The target was a DUF695 domain-containing protein from Kingella.

Target sequence: MRQKYPFFYLSTQTRDIRISVEPDRSPLDYFALEDIVARLYENGEDFVVLGYIPSAKYAQNHHYIQTTLEDDGNPQSRYLLETRIWEQNGDFKHYRTFAEFRPLMAEFKRFAELKTPTDLTQWEDVTAEFAD

Starting nanobody, numbered sequentially along the chain: QVQLVESGGGLVQAGGTLKLSCAASGSIFRFDRMAWYRQAPGKQRELVASITSRGSTNYADSVKGRFTISKDNAENTLYLRMNSLKPEDTAVYYCKARERRPGYYYNYWGQGTQVTVSS

Predicted starting complex, target first:
Amino acid sequence: MRQKYPFFYLSTQTRDIRISVEPDRSPLDYFALEDIVARLYENGEDFVVLGYIPSAKYAQNHHYIQTTLEDDGNPQSRYLLETRIWEQNGDFKHYRTFAEFRPLMAEFKRFAELKTPTDLTQWEDVTAEFAD
Amino acid sequence: QVQLVESGGGLVQAGGTLKLSCAASGSIFRFDRMAWYRQAPGKQRELVASITSRGSTNYADSVKGRFTISKDNAENTLYLRMNSLKPEDTAVYYCKARERRPGYYYNYWGQGTQVTVSS
């Protein structure tokens, strides 16, 4: 089957789903996404990744936003939130922050709208952690 | 390719103690989380304990106060000390390591070690 670009993917421990961005009905369901994130470690899921692949050329070097609990299995834990920002010269920078649930979901929505994270200057640059 | 090998399982009487080890074939600094799971016959695999790269730990309610997860970065080894063992703890115990990668996470699993607790 021929792959259509661009697309989003949703990846969790148990799921790996492509999400079309064509004009027909969008498969991205924010209520379903919120439920998965709100119940991390309750349903056997320990992370959520939402990625955007604009073309075959960028399939390995694409934008994403991802989250897990800072303190896994603790229902009062903050979320660890990470994203990769594409620079025009072909380089990526990686950023990390900690967030409560509602600000976290707002950042996932911004990513799905292809917007930069809110106030990225407050995020930690963790690019060096991915150099290897 | 990372390999995880568990050891330290065996037969023990109720109230006894075992220490499980999980040796990794490479540096465990690459993992953002490591964990022990267990699976009893006819049951689903369940989380027993986890430890983050920052050292934060979490335990299933059924083992809190009895089990302790730890790791040794220099020896690339994950541990589970199990005290006050009960017959209900009988299961195959699996080591899991999660690697954070750009745009995905990857879970490595060991082959498991049998723990049998007799009454």

All structures and changes in binding described here were predicted by computation, and none was checked by measurement.

The first step was P102->I + Y105->Q, both in the binder's CDR3 loop. P102 had rested against target Y64, H94 and F130, and Y105 against target F47, V49 and Q66. The predicted effect was strongly negative, and the variant could not be placed reliably on the target. Losing both rings probably removed packing against these largely aromatic patches.

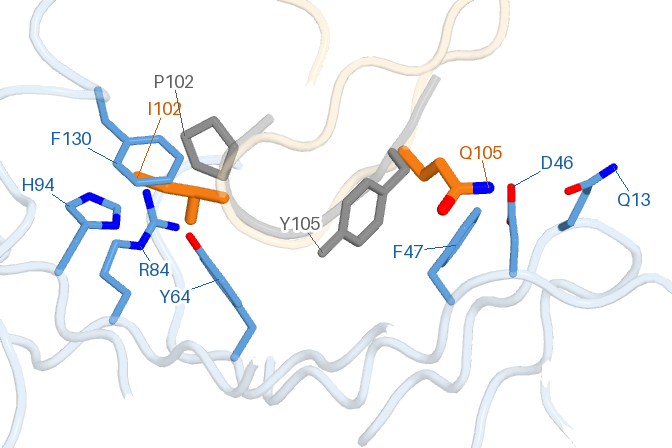
P102->I + Y105->Q laid onto the earlier pose, with old side chains gray, new ones orange, and target residues, including F47, Y64 and F130, blue. Each close-up shows one of several predicted models, with close polar atoms joined by dashes; only those that persist from model to model count as bonds in the text.

Next came S50->K + N107->H, again on the starting design. S50 in CDR2 had only grazed target D72, as N107 in CDR3 had target Q13, D46 and F47. Predicted affinity fell sharply, and no dependable complex emerged. Lysine might seem a natural partner for aspartate, but one or both larger side chains may have lacked room.

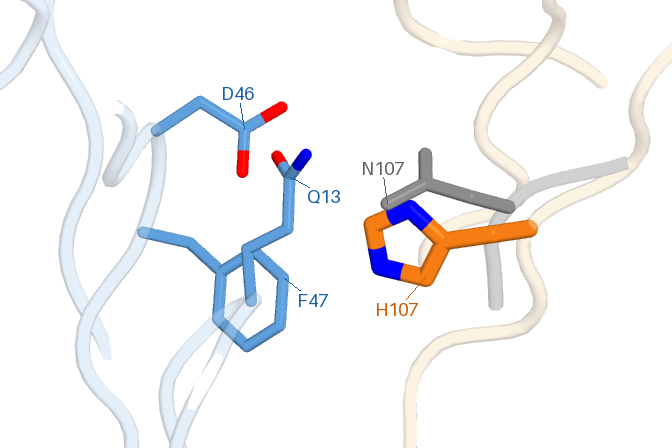
N107->H overlaid on the earlier pose, near target Q13, D46 and F47.

S50->Y + P102->T replaced the serine at the edge of target D72 and the proline against target Y64, H94 and F130. The pair was computed to be unfavorable. Its placement was uncertain, so crowding by tyrosine and loss of proline's rigidity were only possible explanations.

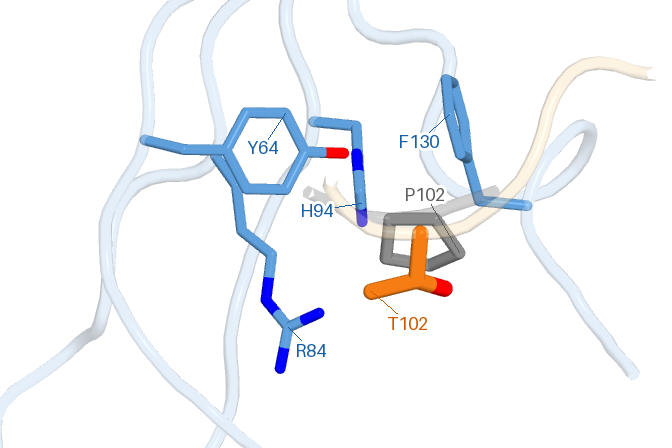
P102->T beside target Y64, H94 and F130.

The following step was R33->L + R54->W. R33 in CDR1 had hydrogen-bonded to the backbone of target L69 and leaned on D72, while R54 in CDR2 had no lasting contact. Predicted affinity rose, making this the best design so far. L33 lay against target D71 and D72, W54 hydrogen-bonded to target E70 and packed against E70 and F98, and binder R98 gained a hydrogen bond to target Y41. The added packing plausibly helped, though neither substitution could be credited alone.

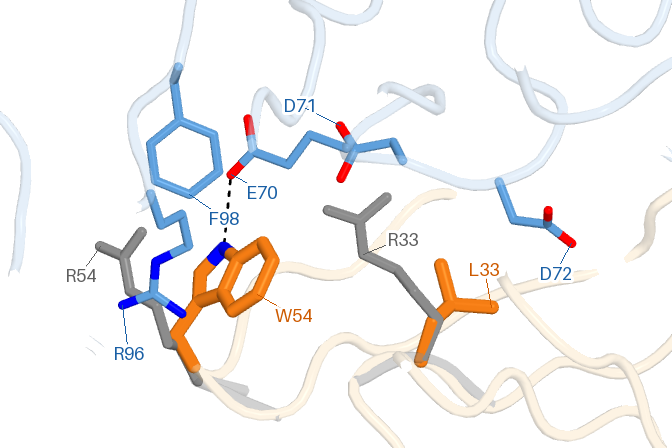
R33->L + R54->W near target E70, D71, D72 and F98, with the old binder laid onto the new pose.

That design then received L33->V + W54->R + Y104->A. L33 had touched target D71 and D72, and W54 target E70 and F98. Y104 in CDR3 had packed against target F47 and bonded to Q66 through its own backbone. The result was a large predicted gain, and all three substitutions were carried forward.

V33 still touched target D72, A104 kept the backbone bond, and binder Y105 now reached target L80. The restored R54 sat near the like charges of target R78 and R96, hardly an obvious benefit. Smaller side chains at 33 and 104 may have let the loops settle more closely, but the contacts did not fully explain the gain.

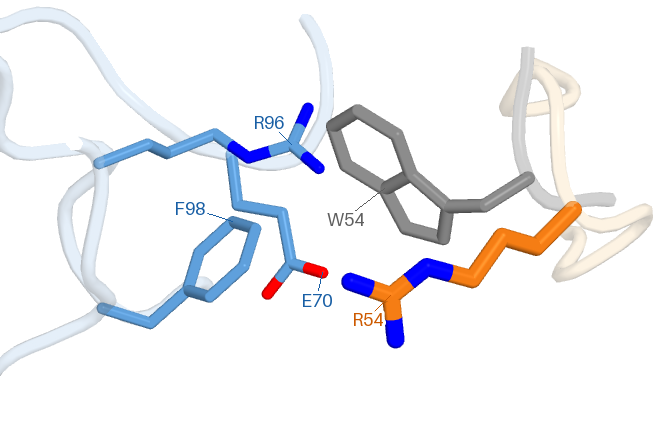
W54->R with target E70, R96 and F98.

V33->Y + A104->M changed the valine against target D72 and the alanine whose backbone bonded to target Q66. This was predicted to be damaging. Y33 packed against and hydrogen-bonded to both D71 and D72 of the target, while M104 kept only the backbone bond. Those contacts did not account for the loss, although it fitted a preference for small residues at one or both positions.

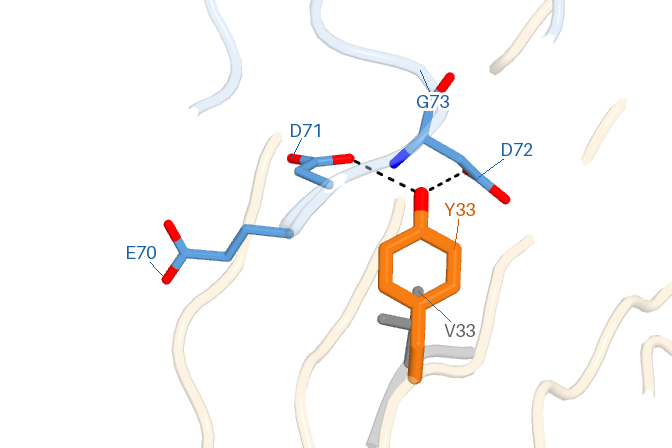
V33->Y beside the target loop from E70 to G73.

In T52->Y + N58->F + K96->R, the outgoing CDR2 residues T52 and N58 had touched target D71 and N74, respectively, and binder K96 had by then formed a salt bridge with target D72. Predicted affinity fell. Y52 hydrogen-bonded to target D71, F58 lay against target N74 and P75, and the new arginine kept the bridge and bonded to target Y41. Despite further gains elsewhere, binder R98 lost its hydrogen bonds to target Y41 and T68, which may have outweighed the additions.

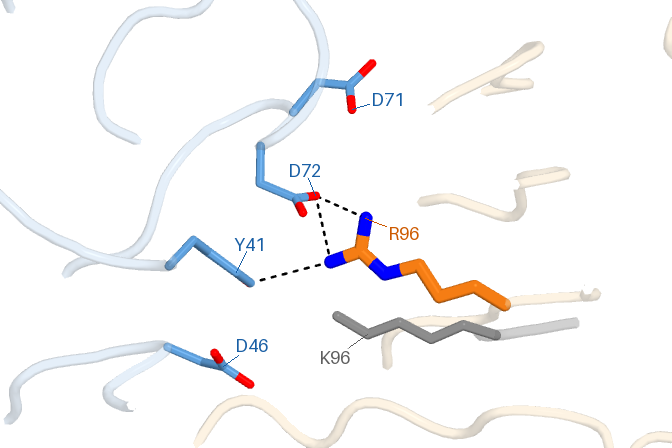
Binder K96->R among target Y41, D46, D71 and D72.

F31->L + R101->G involved a CDR1 phenylalanine with no consistent target contact and a CDR3 arginine that bonded to target Q66 through its backbone. The predicted effect was positive, and this became the best design so far. L31 likewise had no steady partner, and G101 preserved the backbone bond. Binder R30 now packed against target E129 and F130 and bonded to the E129 backbone, while binder R100 lost contact with F130. The benefit seemed indirect, perhaps a rearrangement of neighboring loops.

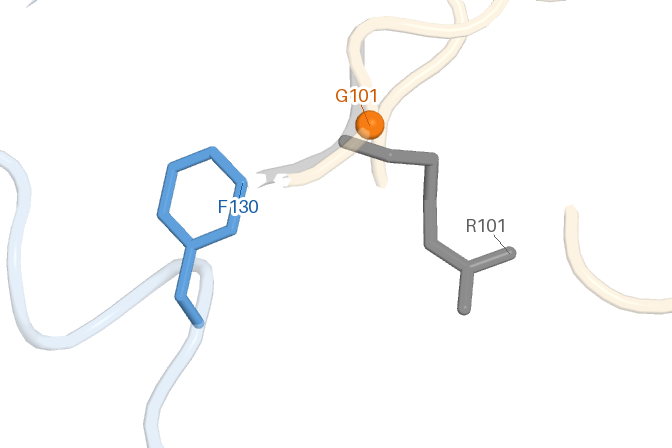
R101->G near target F130.

On this background came S50->T + R100->Y. S50 had been hydrogen-bonding to target D71. R100 had formed salt bridges with target E82 and E129 while lying against target L80 and the like-charged R96. The pair was computed to be highly unfavorable, with no trustworthy binding arrangement. Tyrosine cannot replace a positive charge between two glutamates, a likely cost, though threonine's extra methyl group may also have interfered.

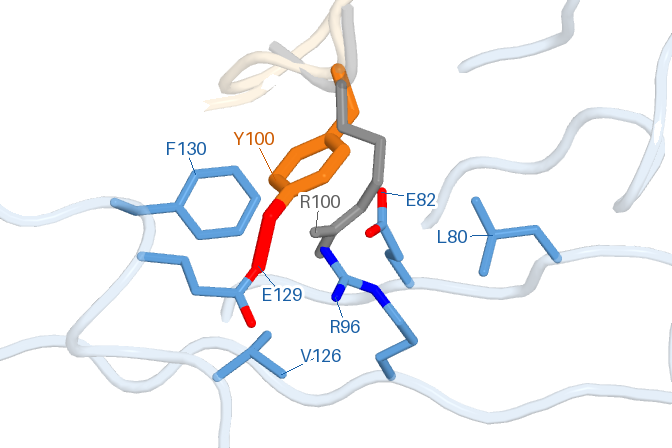
R100->Y amid target L80, E82, R96 and E129.

S50->T + Y105->K again altered the serine bonded to target D71. Y105 had been nestled among target F47, Q66, T67, T68, L80 and E82, hydrogen-bonding to Q66 and E82. A large predicted loss followed, and the binder's position was unresolved. A flexible lysine was probably a poor substitute for a broad ring with a polar tip, although the effect of S50->T could not be separated out.

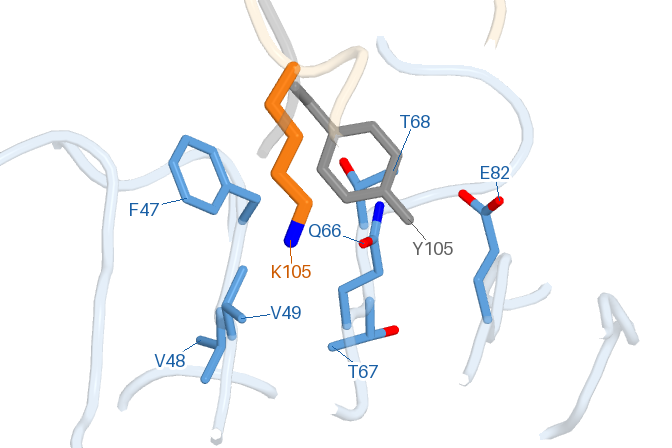
Y105->K superimposed on the earlier pose, with target F47, Q66, T68 and E82.

S50->N + Y105->I revisited the same sites, the partner of target D71 and the ring between target F47 and E82. The predicted effect was negative, though less severe. N50 hydrogen-bonded to target D71 and D72, and nearby CDR2 contacts shifted. I105 touched only target F47 and T68, suggesting that a branched hydrocarbon could supply some of tyrosine's packing but not its reach or hydrogen bonds.

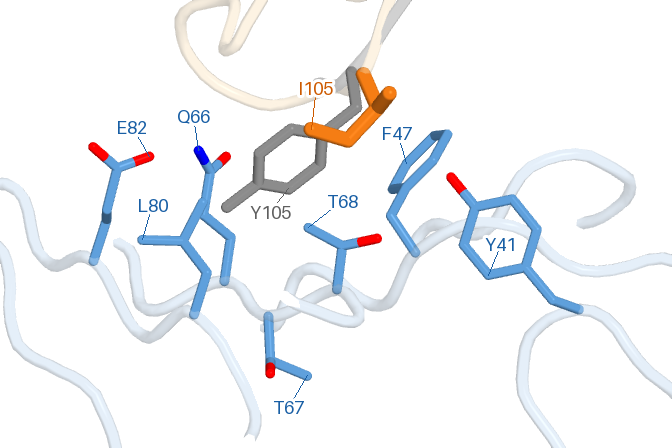
Y105->I among target F47, Q66, T68, L80 and E82.

Another step combined R54->L + Y105->D. Binder R54 had rested on target F98 near target R96, and Y105 had bonded to target Q66 and E82. Predicted affinity fell steeply, leaving no credible model of the complex. Aspartate would both remove the ring and bring a negative charge toward E82, a plausible double penalty.

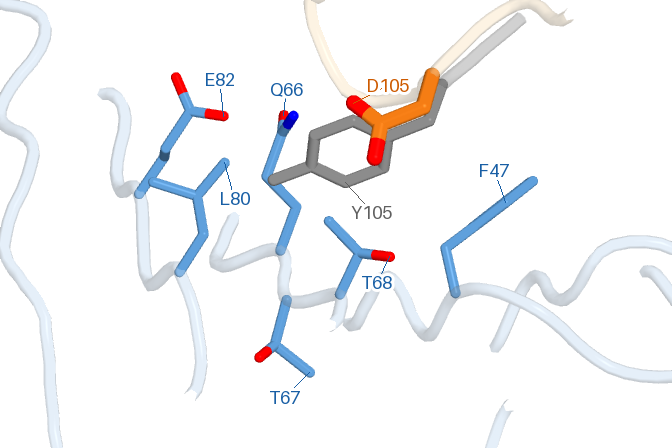
Y105->D laid onto the earlier pose, near target F47, Q66, L80 and E82.

R30->I + Y105->R replaced the arginine against target E129 and F130, together with the tyrosine spanning target F47 to E82. This was predicted to be very damaging, and no reliable placement was found. Arginine at 105 could in principle pair with E82, but any such attraction apparently failed to offset what the two substitutions removed.

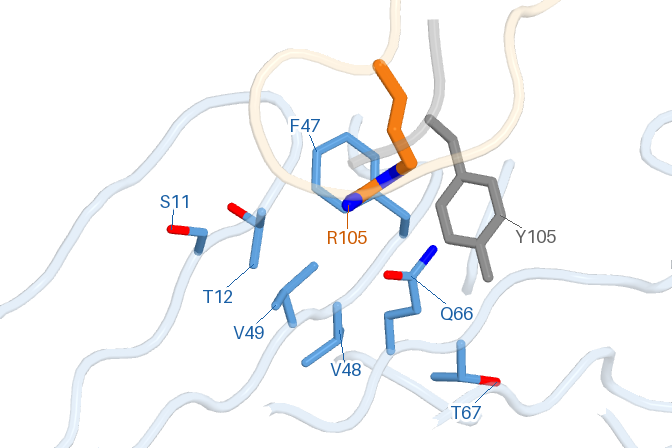
Y105->R overlaid on the earlier pose, beside target F47, V49, Q66 and T67.

Then came F29->H + R98->V + G103->I. F29 had just brushed target E129. R98 had hydrogen-bonded to target T68 and the backbone of L69 and E70, and the G103 backbone to target Y64 and Q66. The predicted loss was large, and the complex was too uncertain to read. Valine cannot make arginine's side-chain bonds, and isoleucine may have crowded a close backbone approach that glycine allowed.

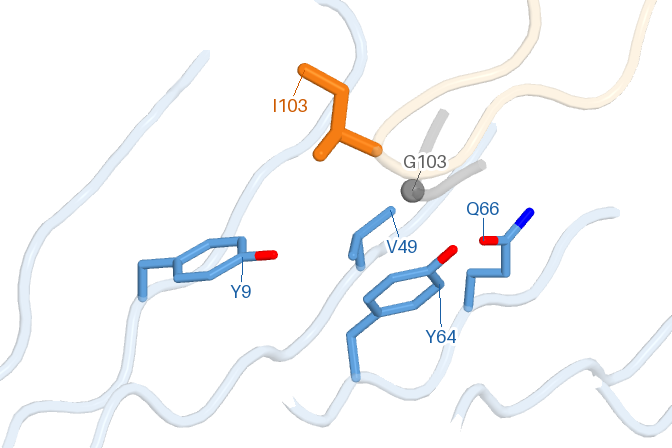
G103->I placed on the earlier pose, with target Y9, V49, Y64 and Q66.

R54->D + N58->S + R98->L changed the arginine on target F98, the asparagine that touched target N74 and bonded to the G73 backbone, and the arginine holding target T68 through E70. The combination was computed to be strongly unfavorable. D54 had no stable contact, S58 bonded to target D71, and L98 only skimmed target Y41, T68 and L80. New contacts elsewhere, including binder Y37 to target D72, probably could not make up for the missing R98 bonds.

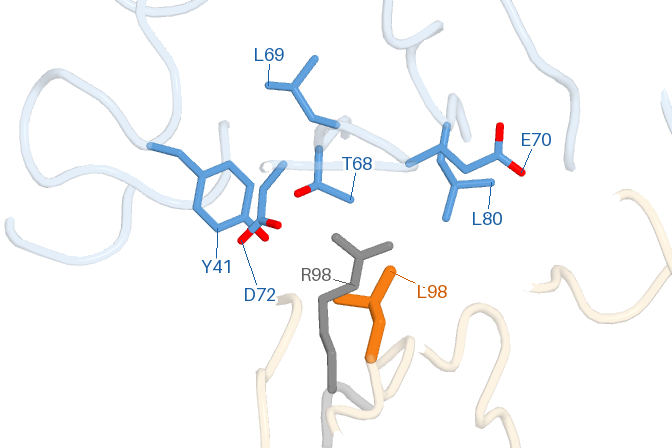
Binder R98->L near target Y41, T68, L69, E70 and L80.

With G101->A + Y105->A, alanine replaced the glycine whose backbone bonded to target Q66 and the tyrosine packed around that same glutamine. The predicted effect was strongly negative. A101 lost the bond and only grazed target Q66 and F130, A105 kept just target F47, and binder R30 lost its bond to the target E129 backbone. Removing the ring likely left a gap, while the methyl group at 101 may have displaced the loop.

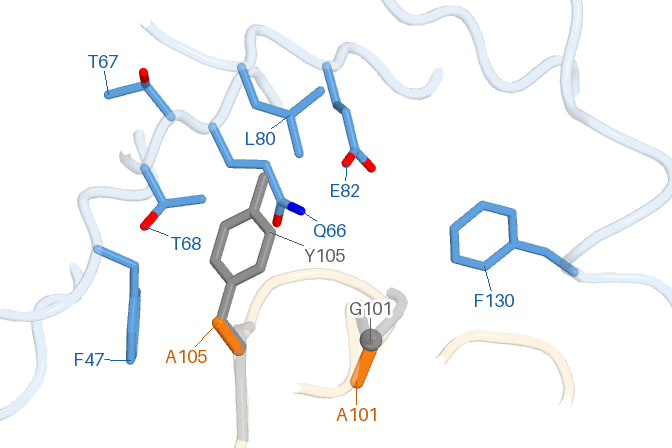
G101->A + Y105->A with target F47, Q66, E82 and F130.

R54->M + R98->N exchanged the arginine resting on target F98 and the one bonded to target T68, L69 and E70. Predicted affinity fell a long way, with no settled binding geometry. Asparagine can donate hydrogen bonds, but it may have been too short for these partners, and it lacks a charge to complement the acidic loop.

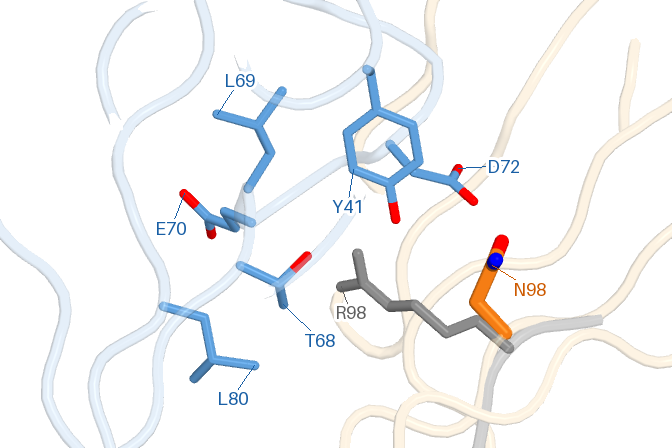
Binder R98->N superimposed on the earlier pose, near target T68, L69 and E70.

R100->I + G103->D + A104->E fell entirely within CDR3. R100 had bridged target E82 and E129, the G103 backbone had bonded to target Y64 and Q66, and A104 had lightly touched target F47, V49 and Q66. The set was predicted to be severely damaging, and the binder could not be positioned with confidence. Removing a positive charge while adding two negative ones probably suited this acidic surface poorly.

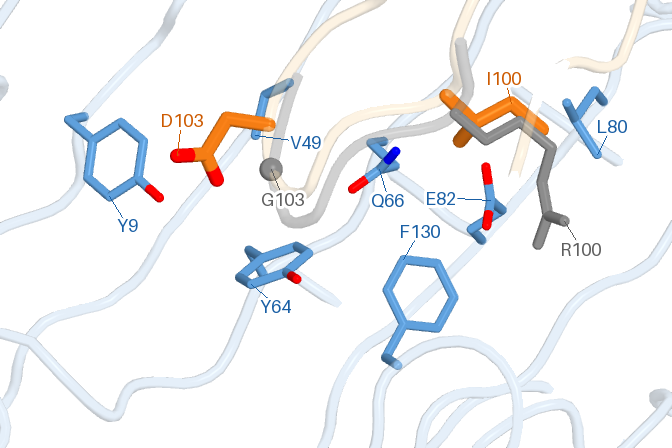
R100->I + G103->D laid onto the earlier pose, with target Y64, Q66, E82 and F130.

The best design overall was the one produced by the eighth step. It differed from the start by F31->L + R33->V + R101->G + Y104->A, position 54 having returned to arginine, and its predicted gain over the start was large.

Final sequence: QVQLVESGGGLVQAGGTLKLSCAASGSIFRLDVMAWYRQAPGKQRELVASITSRGSTNYADSVKGRFTISKDNAENTLYLRMNSLKPEDTAVYYCKARERGPGAYYNYWGQGTQVTVSS

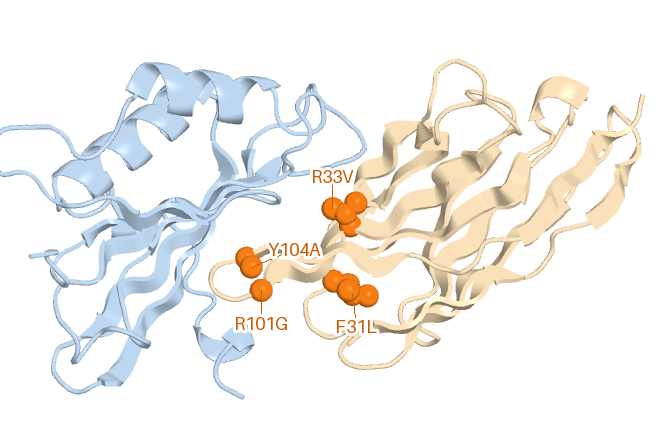
The whole final complex, with the target pale blue, the binder pale orange and the side chains that differ from the start as orange spheres.

For this target, the predictions favored an interface carried by CDR3. Binder position 105 suited tyrosine, with its ring against target F47, T68 and L80 and hydrogen bonds to Q66 and E82. Positions 96, 98 and 100 suited long, positive side chains: K96 paired with target D72, R98 bonded to target T68 through E70, and R100 bridged target E82 and E129. Glycines at 101 and 103 offered their backbones to target Q66, on either side of a proline resting on target F130.

Around that core, the predictions favored R30 against target E129 and F130, small residues at 33 and 104, and compact polar ones at 50, 52 and 58 along the target loop from D71 to N74. They disfavored variants that replaced binder R98, R100 or Y105, introduced acidic residues, or put aromatic bulk against that loop, even when new hydrogen bonds appeared. Because every step combined substitutions, each of these single-position preferences remained an inference.